The target is the putative head-tail joining protein from Lokivirus, or possibly one domain of it. Its sequence, numbered from the first residue shown, is:

Target: MGQFDRLRNTATRLITKYGEKVRYINVQDGEEVDGKEWERTEPTKTEHIVPVVFLPNKSSIEQLFQMMQNGNVQTGNEVAYVPTLNFTPSLKDIIIRSDGVERRIKAISPIRPNGDAVVVYKMDIQE

The site studied here combines an N-terminal helix, running from about R6 to Y18, with a second helical stretch from I61 to Q66, the loop at M68 to G71, and strand residues such as V53, L55 and Y81. It is therefore a largely nonpolar surface, edged by basic side chains on the first helix. The starting binder is a small protein of three helices, with a short strand between the second and third. It is the first incumbent, the design against which each round is judged.

Starting binder: DEEEEELIKDAKKALKDAKKAAKKNPKLRKFIEKLIEVAEKLEENKAVKVEVDKNGNITIYEKDGDVSKESREAVMKFLARGFAFLLNIFPNQ

The two are predicted to dock like this:
Amino acid sequence: MGQFDRLRNTATRLITKYGEKVRYINVQDGEEVDGKEWERTEPTKTEHIVPVVFLPNKSSIEQLFQMMQNGNVQTGNEVAYVPTLNFTPSLKDIIIRSDGVERRIKAISPIRPNGDAVVVYKMDIQE
Amino acid sequence: DEEEEELIKDAKKALKDAKKAAKKNPKLRKFIEKLIEVAEKLEENKAVKVEVDKNGNITIYEKDGDVSKESREAVMKFLARGFAFLLNIFPNQ
């Protein structure tokens, strides 16, 4: 294991147990219809309750502290730290926090030690 | 519970690893030292309140009395946010 594998594995365990519980809509493209390459089945949408930690996109120590003061700050781009999932996340997925606002995902960066299984996803959130 | 105790123990170990990697960054090292202190208070089952000022200074207050489940959970959530920040800092993530 790499030097920071304990940090990464511990982070996913902490986020899993203590992260903010959000509605997560997983959207997967439809499959090709047999014999009809131009046609696909309808996209599949599944809804999950997912624990998440949100931080500001500019994650300086000072800005982290503003978020940690019972942060309900509503501004700017956010970064979501999502623990391991039992489904594959996609850029078409939608995250809905307690404010009911649908958040789109701009980028997904899997965090995995040495090419092993993903332990955390870093997701750049678009308002 | 025993799962939470193991998690706190593992968190302390991970923070000590991160502290060593941060020796050239005094602000980051200090931040990690405060997270270690939080984990130690949780391990000792002490009632604490964590406050952060606008400059990023972390103050840990010990409170008299029994530890409520809600108070302990708030401190565990603080620790989770601290770990998420550290994931953003260290390369090879």

Both the structures and the binding outcomes below are computed, the outcomes resting on scores of modelled interfaces and not on any measurement.

The first round makes two substitutions in the binder, L7→I on helix 1 and F85→L on helix 3. The predicted binding outcome for the pair, with the incumbent as the point of comparison, is a wash, and the incumbent stays. I7 still lies against target R13 and L14, as L7 does. F85 rests on target I61 and L64, while L85 touches L64 and F65. Each change swaps one nonpolar side chain for another, which probably explains the small effect.

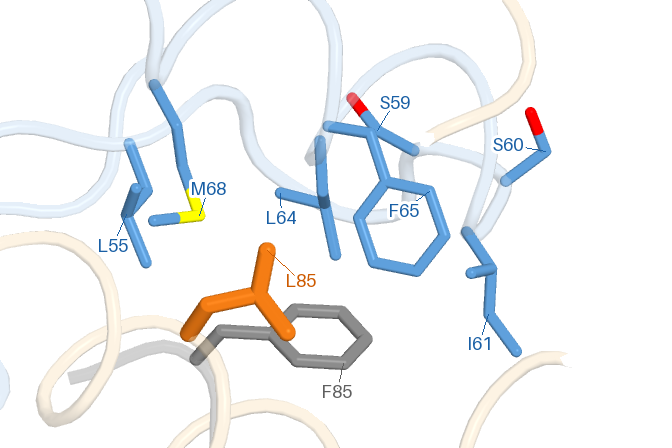
Binder F85→L, with the old side chain in gray, the new one in orange and target residues including I61, L64 and F65 in blue. Dashes in these pictures mark polar contacts in a single prediction; the description keeps to bonds found in a majority of the models.

The next round pairs K13→I on helix 1 with R81→L on helix 3. Predicted binding by this variant resembles that of the incumbent, which is kept. I13 remains against target R6, as K13 is. R81 sits on target V53, whereas L81 turns to L64, M67 and M68. The nonpolar leucine suits that greasy patch, but neighboring contacts also rearrange: V52 exchanges Q69 for M68, and A84 loses Y81. The new contacts may simply offset the lost ones.

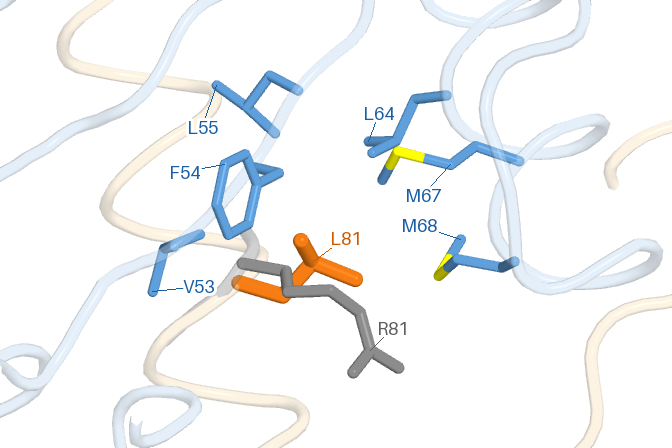
Binder R81→L beside target residues V53, L64, M67 and M68.

Two helix 3 positions change together in the following round, F83→L and L86→K. With both in place, the target is predicted to be engaged worse than by the incumbent, which stays. F83 fills a pocket formed by target L7, T10, A11 and L14, and L83 reaches the same residues with a smaller side chain. K86 still touches L7, but brings a charge where L86 is nonpolar. Nearby, L79 loses L14 and F85 loses I61. Poorer filling and a misplaced charge are both plausible causes, and the round cannot separate them.

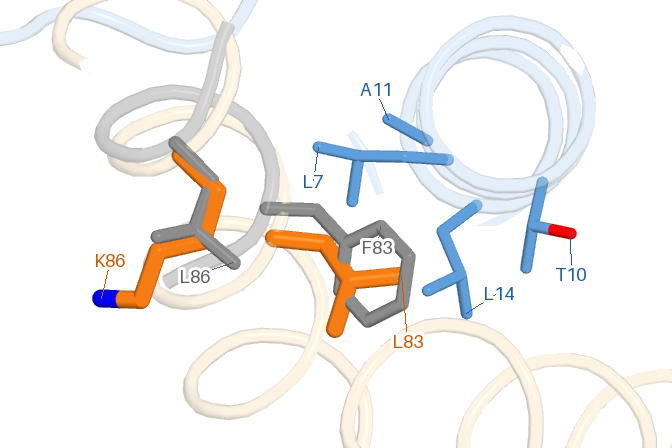
Binder F83→L and L86→K near target residues L7, T10, A11 and L14.

L7→A on helix 1 is next combined with R81→S on helix 3. The modelled complex is likely no different from the one the incumbent forms, and the incumbent carries on. A7 keeps target R13 but gives up L14, and S81 has only slight contact with V53 and L55. The strand and helix 3 also lose contacts, among them E73 with Y18. In return, F31 gains I61, while K34 and V50 gain F65. These gains may compensate for the two trimmed side chains.

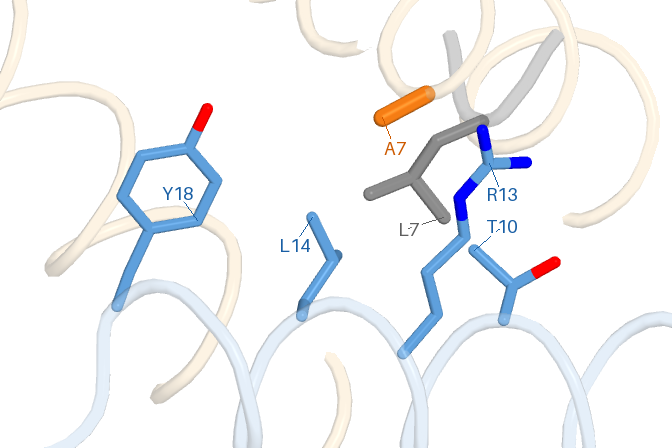
Binder L7→A beside target residues R13, L14 and Y18.

A11→G on helix 1 and L28→F on helix 2 come next. Placed in the incumbent, the pair is predicted to leave binding where it was, so neither is adopted. Both positions are peripheral at this stage: A11 and G11 alike only graze target T10, and L28 has a light contact with I61 that F28 does not hold. Losses elsewhere, V52 from Q69 and L79 from L14, do not register in the outcome, and the contacts do not show why.

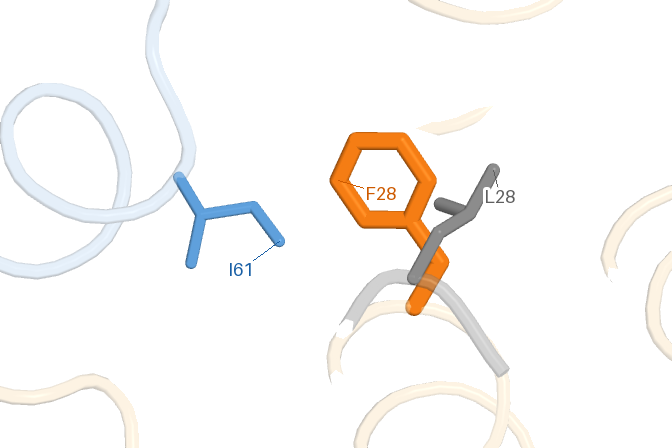
Binder L28→F near target residue I61.

The next round alters helix 3 twice, with R81→P and F83→I. The predicted binding outcome, against the incumbent, is a loss, and the incumbent is retained. I83 keeps target L7, T10 and A11 but loses L14. P81 gains L55, I61 and Y81, yet the binder as a whole shifts on the target, F31 leaves F65, F78 leaves M68, and K13 comes near the like-charged R6. Proline is a poor fit within a helix, and isoleucine lacks the ring of F83; either could contribute.

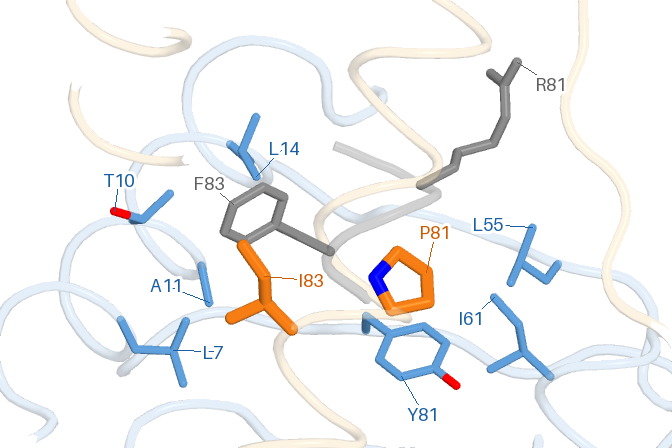
Binder R81→P and F83→I, with target residues L7, L14, L55, I61 and Y81 among those drawn.

On helix 1, E4→R and E6→R replace two acidic residues with basic ones. Predicted binding by the variant resembles that of the incumbent, which remains. E4 hydrogen-bonds to target Y18, and R4 retains only a glancing contact there. Residue 6 sits lightly by R13 in either form. The lost hydrogen bond and the added positive charge near a basic helix would be expected to hurt, so the unchanged prediction suggests that this end of the binder contributes little.

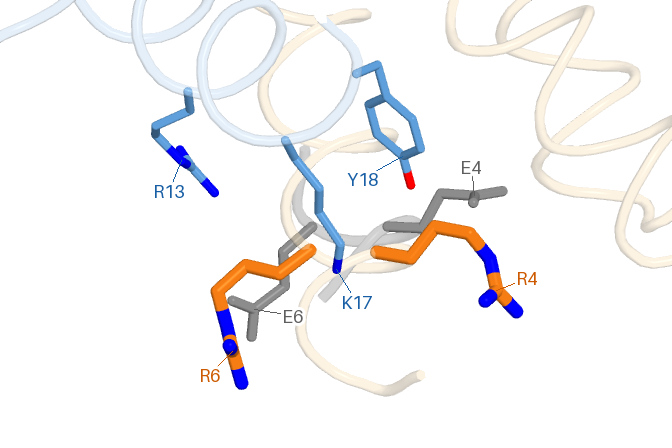
Binder E4→R and E6→R facing target residues R13, K17 and Y18.

S71→Q, at the start of helix 3, is then tried with N88→H, near its end. With both in place, the target is predicted to be engaged as well as by the incumbent, and the incumbent stays. Neither S71 nor Q71 holds the target steadily. H88 keeps the hydrogen bond that N88 makes to target Y81 and adds contact with its ring. F90 loses L7, while K54 and R81 gain touches on Q66 and G71. Conserving the polar link to Y81 may be why little changes.

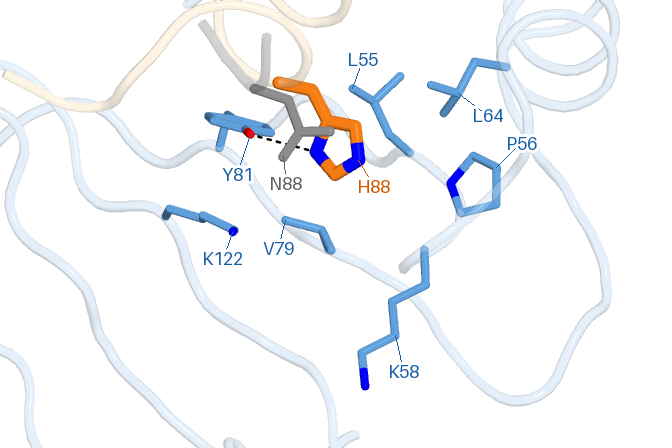
Binder N88→H near target residues L55, P56 and Y81.

Helix 1 next receives E6→K and A14→I. The modelled complex is likely no different from the incumbent's, and the substitutions are not carried forward. K6 places a positive charge close to target R13, an unfavorable pairing. I14 keeps the contacts of A14 with R6 and L7 and extends to T10, though K13 loses R6. The extra nonpolar contact may offset the repulsion.

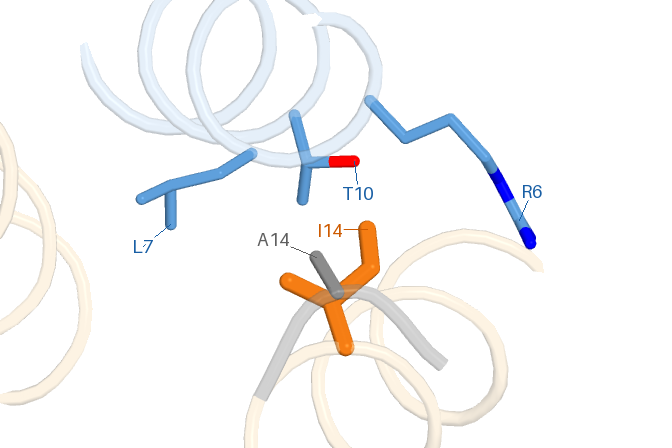
Binder A14→I beside target residues R6, L7 and T10.

Near the end of helix 3, N88→Q and P91→E are introduced together. Placed in the incumbent, they are predicted to shift binding favorably, and this variant becomes the new incumbent. Q88 keeps the hydrogen bond to target Y81, while its longer side chain also bonds to the backbone of P56 and lies against L55 and Y81. P91 only skims R8, whereas E91 forms a salt bridge with it and touches I111. N92 also gains a hydrogen bond to K122. Longer reach and opposite charge plausibly help, but the two substitutions are not tested apart.

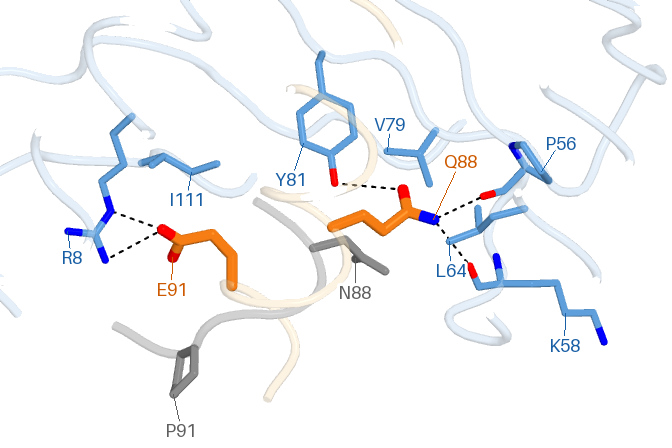
Binder N88→Q and P91→E with target residues R8, P56, Y81 and I111.

From this incumbent, D53→K on the strand is joined with F85→L on helix 3. The predicted binding outcome, with the incumbent as reference, is a wash, and the incumbent holds. D53 has a faint contact with target Q69 that K53 lacks. F85 now touches I61, L64, F65 and M68, and L85 keeps all but I61. The preserved nonpolar contact probably accounts for the result.

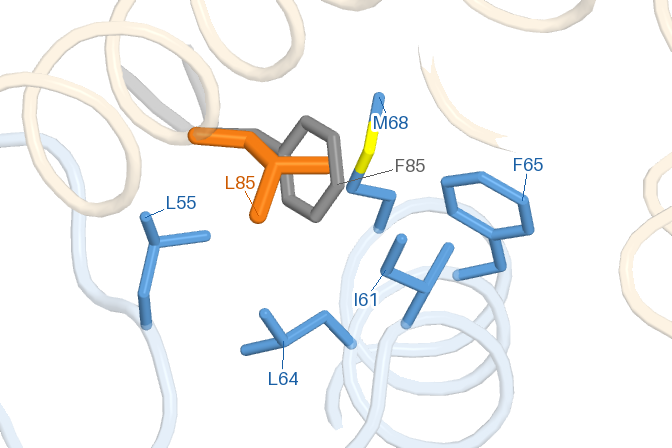
Binder F85→L among target residues I61, L64, F65 and M68.

E6→W and A11→L, both on helix 1, follow. Predicted binding by the variant resembles that of the incumbent, which stays. W6 meets target R13 no more firmly than E6 does, and L11 adds only a light touch on L14 to the one on T10. Meanwhile E4 loses its hydrogen bond to Y18 and Q88 its bond to Y81. Larger side chains evidently gain little purchase here, perhaps because both positions lie at the rim.

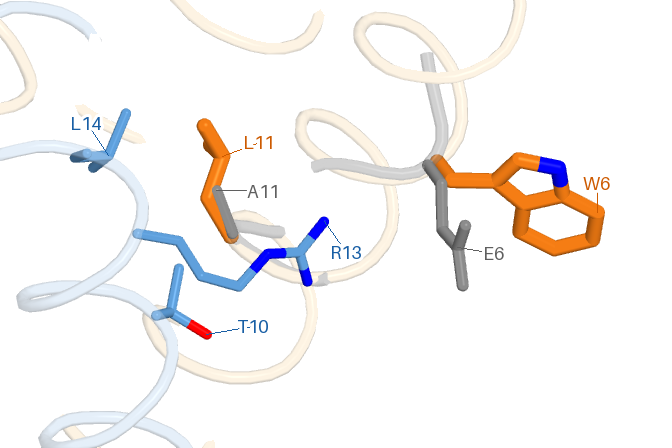
Binder E6→W and A11→L near target residues T10, R13 and L14.

D10→E on helix 1 is paired with V52→M on the strand. With both in place, the target is predicted to be engaged as well as by the incumbent, which is kept. D10 makes a salt bridge with target R13, but E10 has only loose contact around R13. V52 touches Q69 and hydrogen-bonds to it through its own backbone; M52 gives that up and rests on M68 instead. K27 also loses its salt bridge with E62. A nonpolar gain may balance the polar losses.

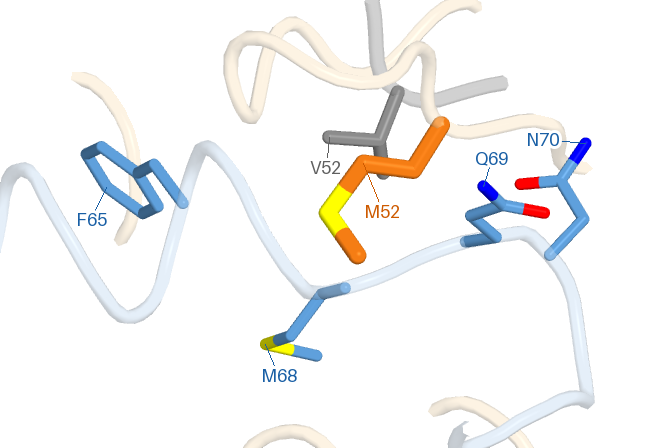
Binder V52→M near target residues F65, M68 and Q69.

The same strand position is then changed to leucine, V52→L, alongside F85→A on helix 3. The modelled complex is likely no different from the incumbent's, and the incumbent continues. L52 keeps the backbone hydrogen bond to target Q69 and adds F65 and Q66. A85, much smaller than F85, retains only L64, though I89 also gains L64. The larger residue at 52 may make up for the smaller one at 85.

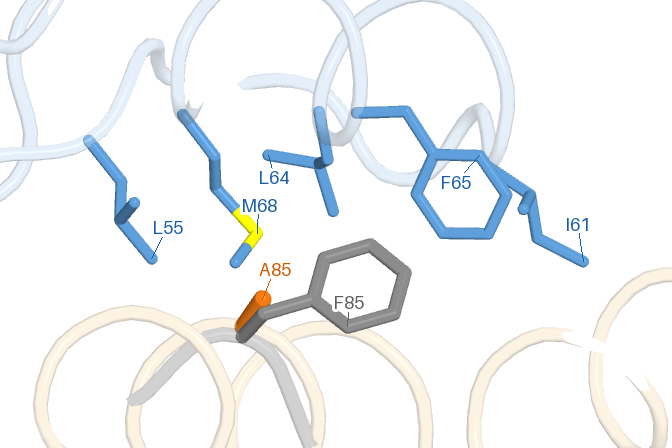
Binder F85→A beside target residues I61, L64, F65 and M68.

V52→M returns, this time with F85→I. Placed in the incumbent, the pair is predicted to shift binding favorably, and it is carried forward as the new incumbent. M52 lies on target F65 and M68, losing the backbone hydrogen bond to Q69. I85 keeps F65 and M68 and trades I61 and L64 for L55. L28 now reaches I61, and K54 reaches Q69. Better nonpolar fit is a reasonable inference, but it belongs to the combination, since V52→M with D10→E brought no gain.

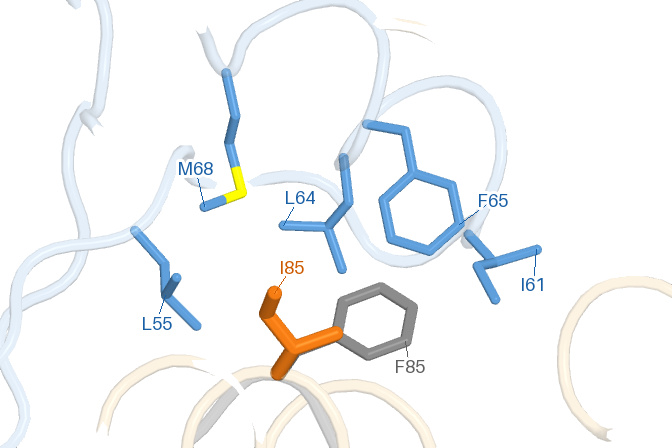
Binder F85→I with target residues L55, I61, L64, F65 and M68.

A11→Y on helix 1 and L87→Q on helix 3 are now tried. The predicted binding outcome, against the incumbent, is a large loss, and the incumbent stays. Y11 gains contact with target T10 and L14, but L7 loses L14. L87 nestles against R8, A11 and Y81, whereas Q87 keeps only R8. M52 also withdraws from F65. Placing a polar group in a nonpolar contact is a likely cause, though the bulky tyrosine may share the blame.

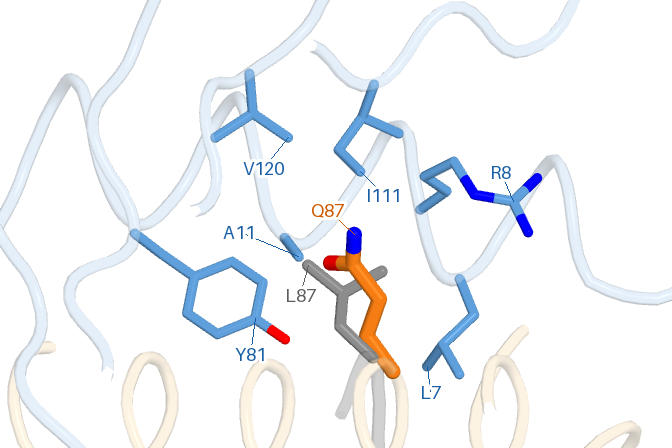
Binder L87→Q near target residues R8, A11, Y81 and V120.

E73→Q and Q88→H, both on helix 3, are then combined. Predicted binding by this variant resembles that of the incumbent, which is retained. Q73 stays against target Y18, as E73 does. H88 keeps L55, L64 and the hydrogen bonds to Y81 and the backbone of K58, but loses V79 and the bond to the backbone of P56. The surviving polar and nonpolar contacts may be enough to hold the prediction steady.

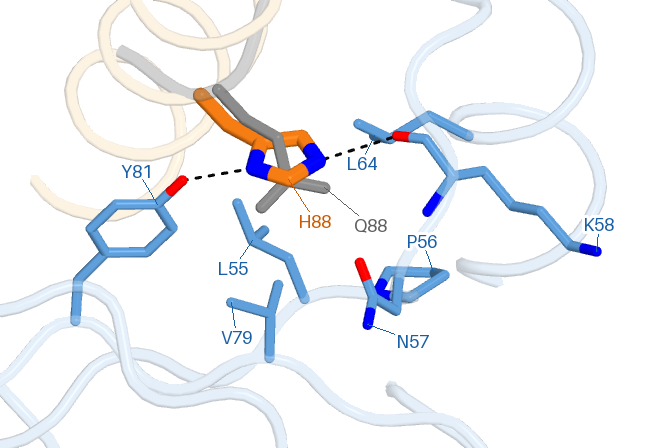
Binder Q88→H among target residues L55, P56, K58, V79 and Y81.

The overall best design is therefore the incumbent carrying N88→Q, P91→E, V52→M and F85→I, which is predicted to bind better than the starting binder.

Final binder: DEEEEELIKDAKKALKDAKKAAKKNPKLRKFIEKLIEVAEKLEENKAVKVEMDKNGNITIYEKDGDVSKESREAVMKFLARGFAILLQIFENQ

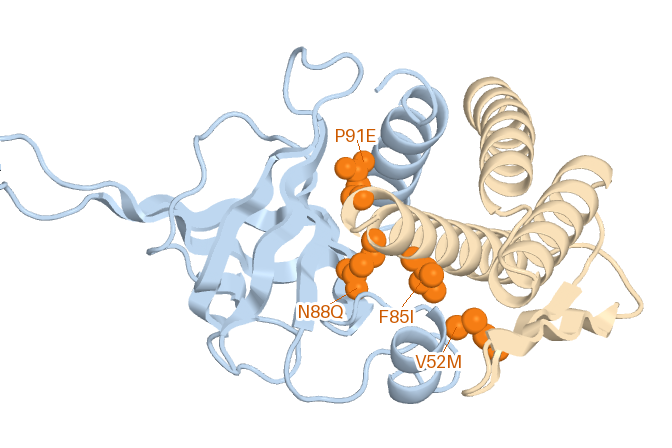
The whole final complex, with the target in pale blue, the binder in pale orange and the substituted side chains as orange spheres.

Taken together, the predictions favor a binder whose third helix carries a nonpolar face. F83 fills the pocket around target L7, T10, A11 and L14, and the aromatic ring looks worth keeping: both variants with a smaller residue there are predicted to be worse, though each also carries another change. L87 should probably stay nonpolar against A11 and Y81. Position 85 is more forgiving, accepting leucine, alanine or isoleucine in the pairs tried, and isoleucine works well alongside methionine at 52, facing F65 and M68.

At the edge of this face, the target offers polar partners. A side chain at 88 that reaches Y81 and nearby backbone is favored, with glutamine in the best design and histidine close behind, and an acid at 91 can pair with R8. On helix 1, acidic residues such as D10 and D17 complement R13 and R6, but the tested changes at 4, 6, 7, 10, 13 and 14 make little predicted difference. What to avoid, with the doubt that paired substitutions leave, is proline at 81, a smaller residue at 83, a charge at 86, a polar residue at 87 and a bulky tyrosine at 11.